Side-chain changes in a minibinder against ribonuclease H

The target is ribonuclease H from Methylophaga aminisulfidivorans: MKLRTHRHMTKEIIIHTDGACSGNGTDNAQGGWAAILTNDTKQLCISGGVPDTTNQRMELQAAIEGLKAVKNIDTPITLFTDSMYLINGCSKWLEKWKANDWKLSKGKPVKNVDLWQELDTIQSKLTVTYVWVKGHNGDPMNERADRLATKAIGQPNKRQVHTK

The starting design is a minibinder of 74 residues: MIIIVRFDNPEEMIKYMKEFAKAFGKKDLNISESNLKKEAREIRKMAKKKGLKAVLPYKLGGNYYFIIVRPKKR

This is the structural model for those sequences.
Amino acid sequence: MKLRTHRHMTKEIIIHTDGACSGNGTDNAQGGWAAILTNDTKQLCISGGVPDTTNQRMELQAAIEGLKAVKNIDTPITLFTDSMYLINGCSKWLEKWKANDWKLSKGKPVKNVDLWQELDTIQSKLTVTYVWVKGHNGDPMNERADRLATKAIGQPNKRQVHTK
Amino acid sequence: MIIIVRFDNPEEMIKYMKEFAKAFGKKDLNISESNLKKEAREIRKMAKKKGLKAVLPYKLGGNYYFIIVRPKKR
């Protein structure tokens, strides 16, 4: 009696992401990123530290790592973020940047172009809905991602998996 | 690709709609709750010319939503 169980086990993956950076705007800024992937049966928490970085880079890194952890590319993904930087890139800037060979007006390179190109490559293979919510809104999962990202500051620059 | 921006008040959504429209060449829009539907249709027409399929504001459950749909190219 195990036929058809796959049809109802997972309808979508919800990803909560956050980035944090201690000393943002300074030479010694230390960052952290986190992503929490949830379906109807399982949860995967991942995080990592990044030296010499910025808030904006950590917001992008969190989204990239969350999306990279999705194994079934056909599964619909809803990704929550409080990063208007990520939202503006996905909604407005990416298509303009791609049409202009990743250059701003007057030929300057797009800021954080390395991460934007990586994000675009990954998301193009997936079915992603991005949801912006105001930060610190009392949502337990948004706050949990924030705590994981903050705790990742100073940790090794590699993906860490947290068991539950 | 779908992008949803969720606000807890109409003033923030209207501010975002104005900033969104500026990115596509529409400036100085006079958006209020009373003309929201009309202004949304104009923003949608402009966004369609730039490859966005739908731009939809609405209210649900005490929250205000601005929805952007960008179809996959190819």

The site combines an exposed strand of the target, V128 to V133, with a neighbouring helical surface that includes M84, I87, C90, S91 and K92. The binder's first strand pairs with the target strand through backbone hydrogen bonds to V128, Y130 and W132. Its first helix lies against target M84 and K92, and binder E12 forms a salt bridge with target K134. Throughout, residues numbered above 74 belong to the target, and all changes are made in the binder.

Every structure here, and every gain or loss in binding, comes from computation and has not been checked by experiment. Each mutant is built on the running best, initially the starting design, and compared with it.

1. The first mutant carries R6Q. Binder R6, in the first strand, hydrogen-bonds through its backbone to target W132. Predicted affinity falls, and the change is dropped. Q6 keeps the bond, as expected of an interaction that needs no side chain, and binder R70 gains a hydrogen bond to the backbone of target C90. The contacts do not account for the fall.

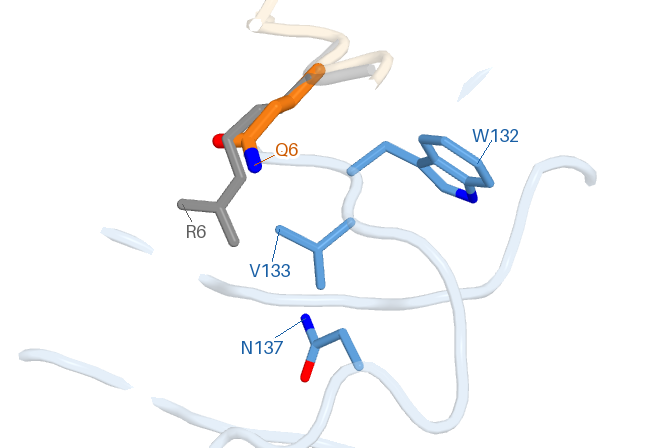
R6Q near target W132, V133 and N137, with the old side chain in gray, the new one in orange and target residues in blue. These views use one predicted model apiece and draw its polar contacts as dashes; the text counts only contacts that most of the models share.

2. R6Q is now paired with K73E. R6 bonds to the backbone of target W132, while K73, in the binder's tail, sits close to the like charge of target K98. The mutant underperforms the starting design in silico and is set aside. The backbone bond persists, and E73 finds no lasting partner. Removing an apparent repulsion is not enough to make this pair favorable.

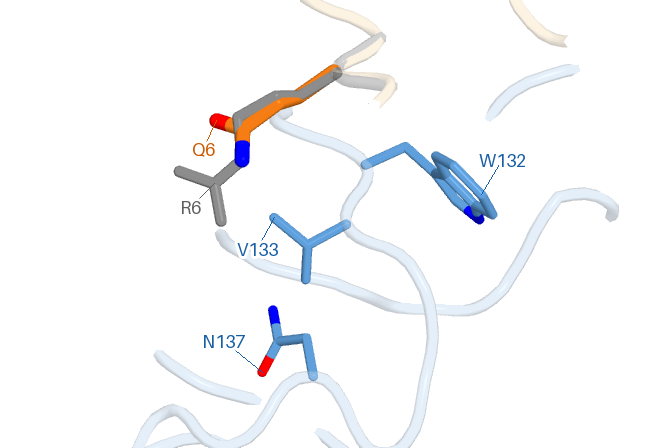
R6Q beside target W132, V133 and N137.

3. This mutant combines M1Y and F24E. M1 begins the first strand and rests on target C90 and Y130; F24, in the first helix, has no persistent contact with the target. Predicted affinity falls sharply, and neither change is kept. The complex cannot be modelled reliably, so the new contacts are unknown. A rigid ring may fit poorly where flexible methionine lay, or a charge at position 24 may disturb the binder's own packing.

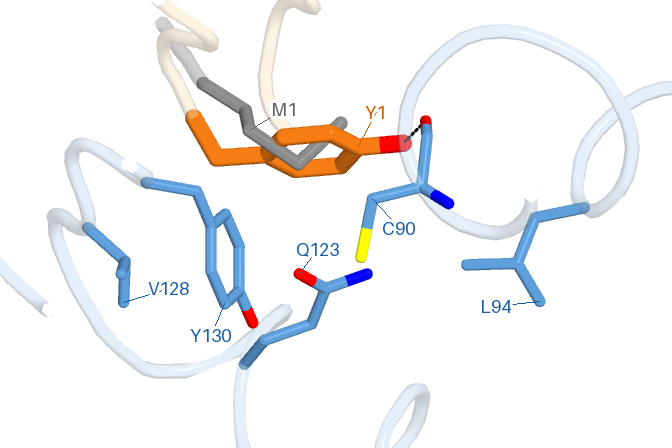
M1Y among target C90, L94, Q123, V128 and Y130.

4. I2K, D8E, F24Y and R70F enter together. I2 pairs with the backbone of target V128 and Y130 and lies against T129, while D8, in a loop, and F24 have no regular partners. R70, in the third strand, bonds to the backbone of target S91 and touches E95. Predicted affinity rises, and all four changes pass into the new running best. K2 preserves the contacts of isoleucine, and E8 grazes target K134. Y24 hydrogen-bonds to the S91 backbone and leans on K92, while F70 rests against S91. Binder K72 loses its bond to the backbone of target L126. Plausibly the tyrosine hydroxyl takes over arginine's polar role while phenylalanine covers the adjacent surface, but no single change can be credited.

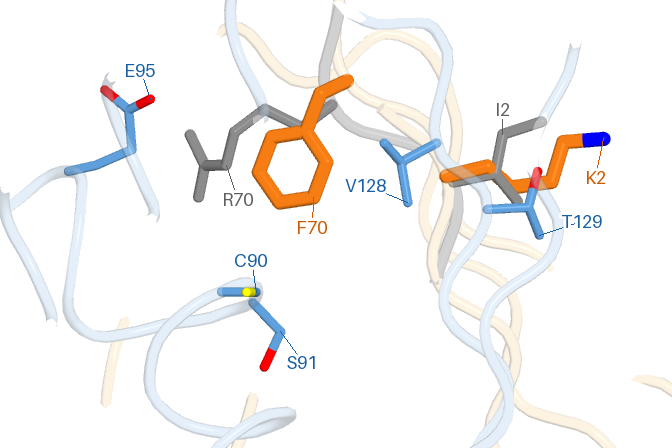
I2K and R70F with target C90, S91, E95, V128 and T129.

5. I3T and I4Y alter neighbours in the first strand. I3 lies against target I87, C90, S91 and Y130; I4 touches T129 and V131 and pairs with the backbone of Y130 and W132. The mutant underperforms by a wide margin in silico and is discarded. No trustworthy bound arrangement emerges. Threonine would bring a hydroxyl into a largely nonpolar patch, and tyrosine might crowd the paired strands; either could be responsible.

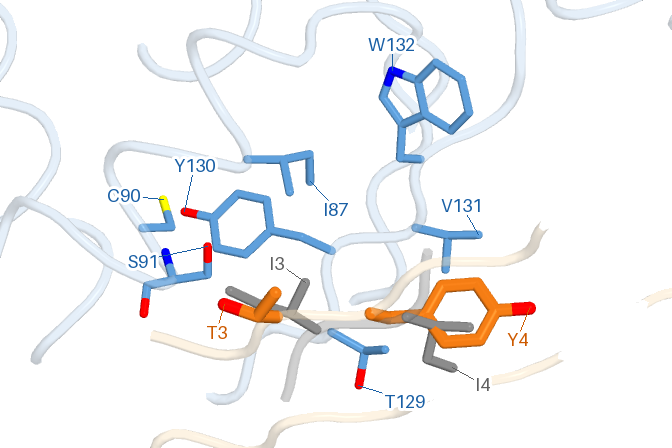
I4Y and I3T, laid onto the earlier design's pose, with target I87, C90, S91 and T129 to W132.

6. The changes are K2R, I3V, A23D and Y24W. K2 pairs with the target strand, I3 occupies the patch around target I87, A23 touches K92, and Y24 bonds to the S91 backbone. Predicted affinity falls steeply, so the running best stands. R2 and V3 retain their predecessors' partners, and D23 adds a salt bridge to K92. W24, however, loses the hydrogen bond and only brushes K92. That loss, or looser filling by the smaller valine, may outweigh the new charge pair.

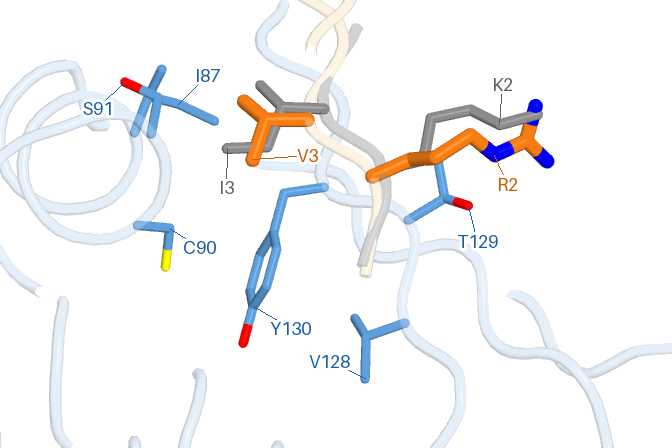
I3V and K2R against target I87, C90, S91, V128, T129 and Y130.

7. V5L is tested alone. V5, in the first strand, touches only target W132. This mutant outperforms the running best in silico and replaces it. L5 keeps W132 and also reaches target M84 and I87, while binder R6 settles against V133. The longer side chain probably fills a hydrophobic space between the target's strand and helix that valine cannot span.

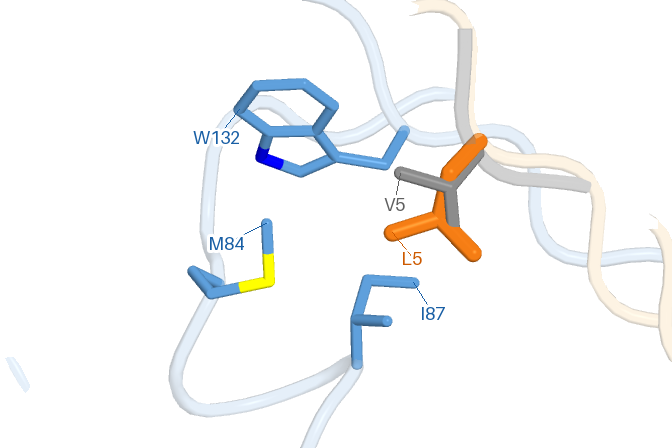
V5L with target M84, I87 and W132.

8. F7L comes with I68F. F7 lies against target W132, and I68, in the third strand, is only just in contact with S91. A large fall in predicted affinity follows, and both changes are rejected. L7 still touches W132, but F68 has no stable target contact and binder L5 loses M84. Leucine may be a poorer partner for tryptophan than an aromatic ring, or the bulk of F68 may shift the packing around L5.

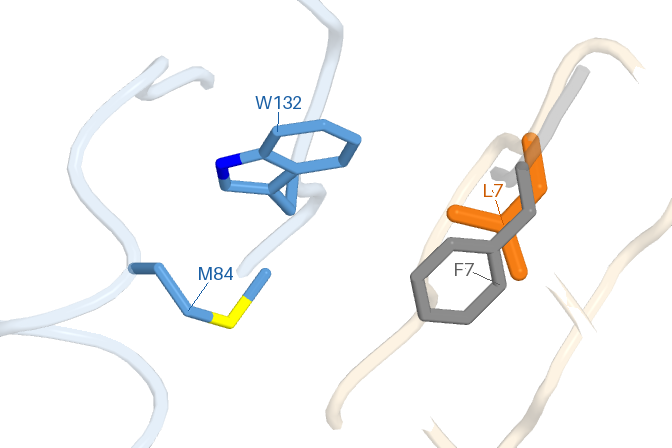
F7L next to target M84 and W132.

9. R6Q returns, this time with N63Y. R6 now touches target V133 as well as bonding to W132; N63, in the third strand, has no sustained target contact. Predicted affinity rises, and the mutant becomes the running best with both changes. Q6 keeps arginine's contacts, Y63 does not engage the target, and binder E8 now rests on K134. Since R6Q was unfavorable in the starting design, the gain may reflect an indirect effect of Y63 or the altered surroundings of position 6. The contacts cannot distinguish these readings.

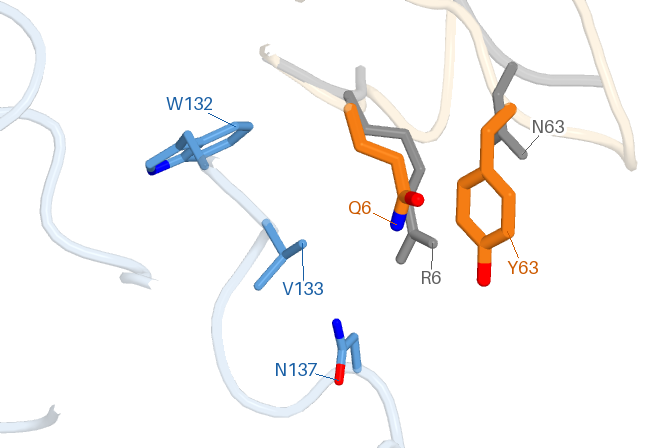
R6Q alongside target W132, V133 and N137.

10. E12N and Y24F both lie in the first helix. E12 forms the salt bridge with target K134, and Y24 bonds to the backbone of S91. In silico the mutant underperforms badly, and it is not retained. Neutral N12 has no lasting partner, F24 merely skims S91, and binder E8 leaves K134. Removing the charge and the hydroxyl probably releases polar anchors on opposite sides of the site, though their separate worth is unknown.

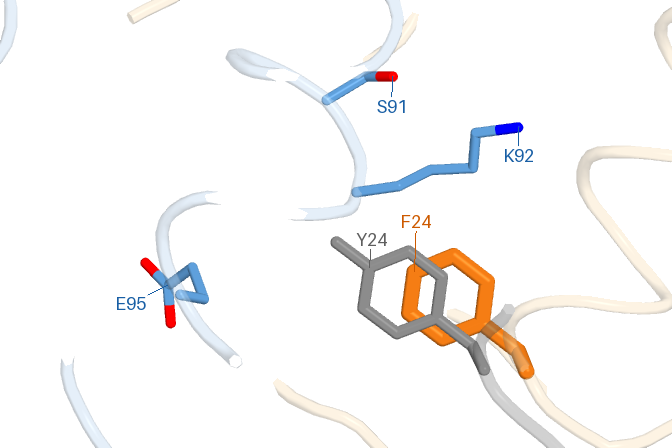
Y24F near target S91, K92 and E95.

11. This mutant carries I3M, E19D, F20L and A23P. I3 fills the patch by target I87. In the first helix, E19 now forms a salt bridge with target K92, F20 lightly touches S91 and K92, and A23 rests on K92. Predicted affinity falls a long way, and the changes are abandoned. The model yields no dependable placement of the binder. Proline is a reasonable suspect because it interrupts helical hydrogen bonding, but the other changes could also impair the fit.

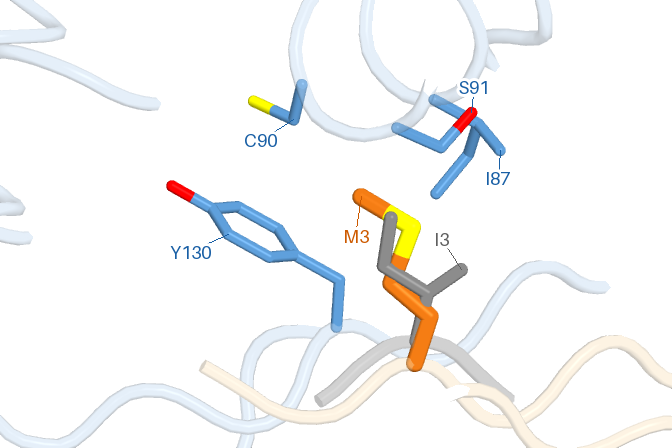
I3M with target I87, C90, S91 and Y130.

12. K73E is tested by itself. In the running best, K73 makes no regular contact with the target. The mutant underperforms in silico, so lysine stays. E73 is equally unengaged, and the distant binder E8 loses its contact with K134. As in mutant 2, an acidic tail residue brings no evident benefit, and no local contact explains the result.

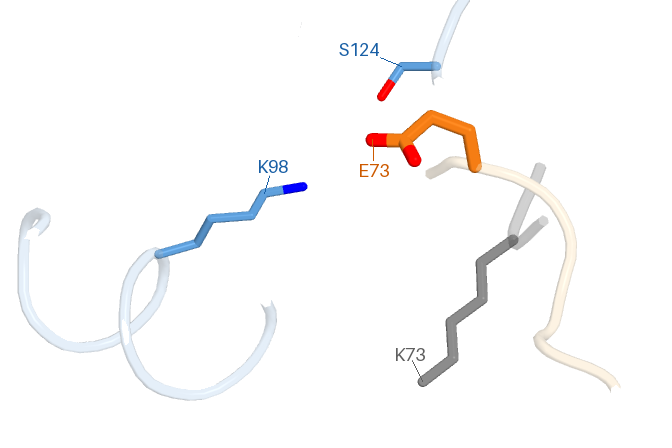
K73E with target K98 and S124, the old binder laid onto the new pose.

13. K2T, I3V and Q6E change the first strand, and N30D changes a loop. K2 and Q6 pair with the target strand, I3 touches target I87, C90, S91 and Y130, and N30 has no steady partner. Predicted affinity falls markedly, and none is carried forward. T2 and E6 maintain the pairing and D30 stays unengaged, but V3 no longer reaches C90, and binder E8 loses K134. Valine may underfill this patch, consistent with mutant 6, although other changes accompany it both times.

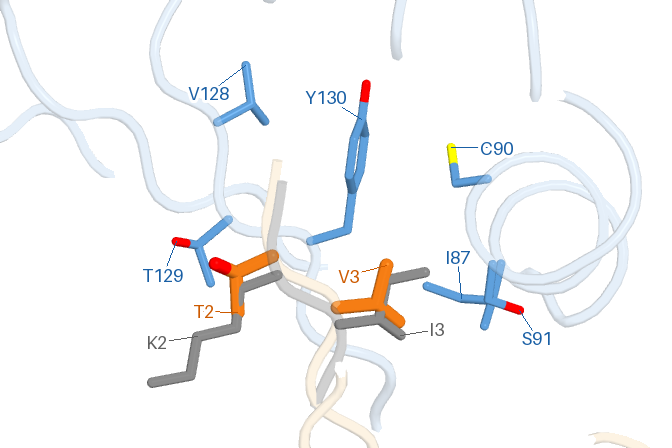
I3V and K2T beside target I87, C90, S91, V128, T129 and Y130.

14. D28E lengthens an acidic loop residue that has no persistent contact with the target. Predicted affinity falls, and aspartate is kept. E28 makes no contact either, so the interface offers no explanation. An effect on the loop's shape is possible.

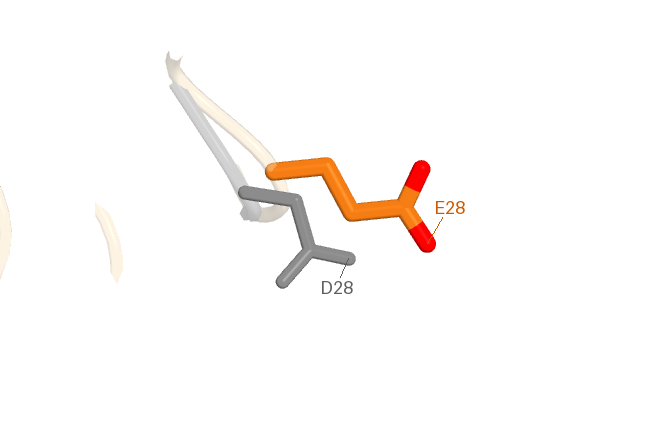
D28E, with no target residue near enough to be drawn.

15. M13I changes a residue of the first helix that does not regularly touch the target. The running best outperforms this mutant in silico and remains in place. I13 also stays clear of the target, while binder K73 comes near the like charge of target K98. Isoleucine branches close to the backbone and suits helices less well than methionine, which may unsettle the helix bearing E12 and Y16.

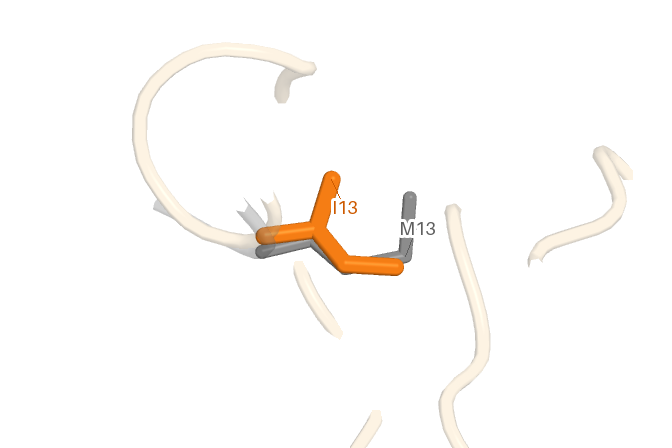
M13I, with no target residue close enough to show.

16. Y16S, L52Y, F70L and K72E are made together. Y16, in the first helix, lies on target M84 and hydrogen-bonds to S91, and F70 rests on S91. Of the loop residues, L52 has no steady partner and K72 grazes target S124 and L126. Predicted affinity falls, and the set is dropped. S16 and E72 are out of contact, and L70 only skims C90, S91 and E95. Y52 bonds to the S91 backbone, but Y24 loses its bond there, E19 loses its bridge to K92, and E8 leaves K134. The new hydrogen bond seems merely to replace an old one while aromatic coverage shrinks.

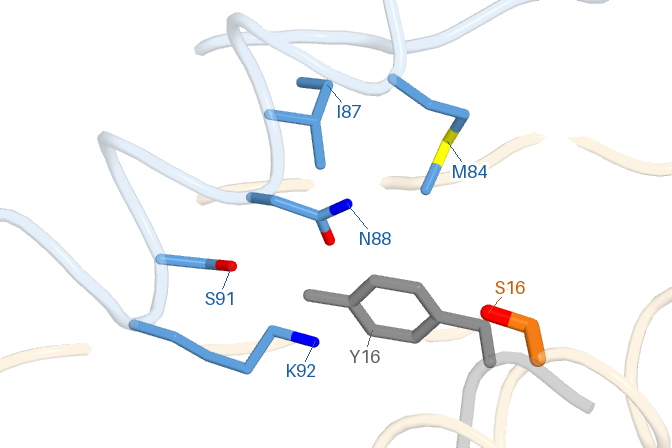
Y16S facing target M84, I87, N88, S91 and K92.

17. M13I is combined with the loop change G62K. Neither original residue has a lasting contact with the target. The mutant underperforms in silico and is not adopted. The new side chains remain unengaged, while binder Q6 loses V133 and E8 loses K134. Any effect is presumably indirect, through the helix as proposed for mutant 15 or through the loss of glycine's flexibility.

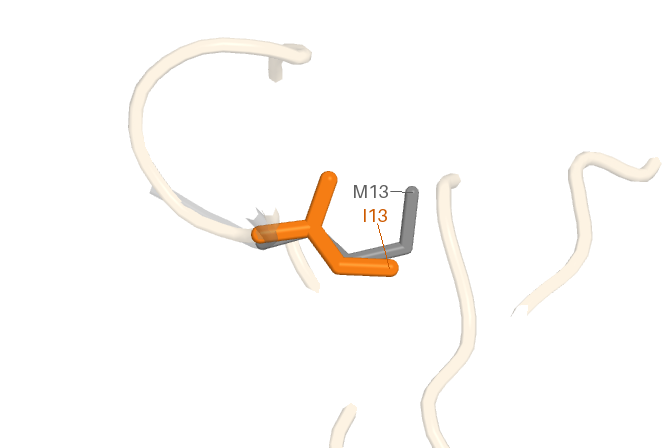
M13I, again with no target residue within drawing range.

The best design overall is mutant 9, which carries I2K, V5L, R6Q, D8E, F24Y, N63Y and R70F. Its interface is modelled with confidence, and its predicted affinity is far above that of the starting design.

Its sequence is: MKIILQFENPEEMIKYMKEFAKAYGKKDLNISESNLKKEAREIRKMAKKKGLKAVLPYKLGGYYYFIIVFPKKR

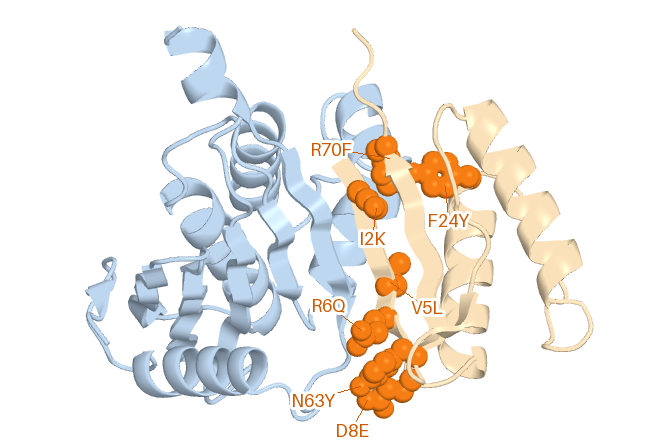
The final complex, with the target in pale blue, the binder in pale orange and side chains that differ from the start as orange spheres.

The predictions favor a binder that extends the target's sheet, pairing positions 2, 4 and 6 with V128, Y130 and W132. The pairing survives several side chains at 2 and 6, but does not alone ensure high predicted affinity. Between it and the target helix, the favored side chains are hydrophobic: M1 against C90 and Y130, I3 in the patch by I87, F7 against W132, and L5 reaching M84, I87 and W132. Leucine at position 5 is the only gain traced to a single change.

Around this core, the predictions favor acidic E12 and E8 by target K134, E19 by K92, and a small helix-compatible A23. Target S91 is best served by aromatic residues, with Y16 and Y24 supplying hydrogen bonds and F70 supplying packing. These preferences rest mostly on combined changes, as does the case against shrinking I3, removing the tyrosine hydroxyls or putting proline in the first helix. M13I, D28E and K73E each lower predicted affinity on their own, so even mild or distant changes cannot be assumed harmless.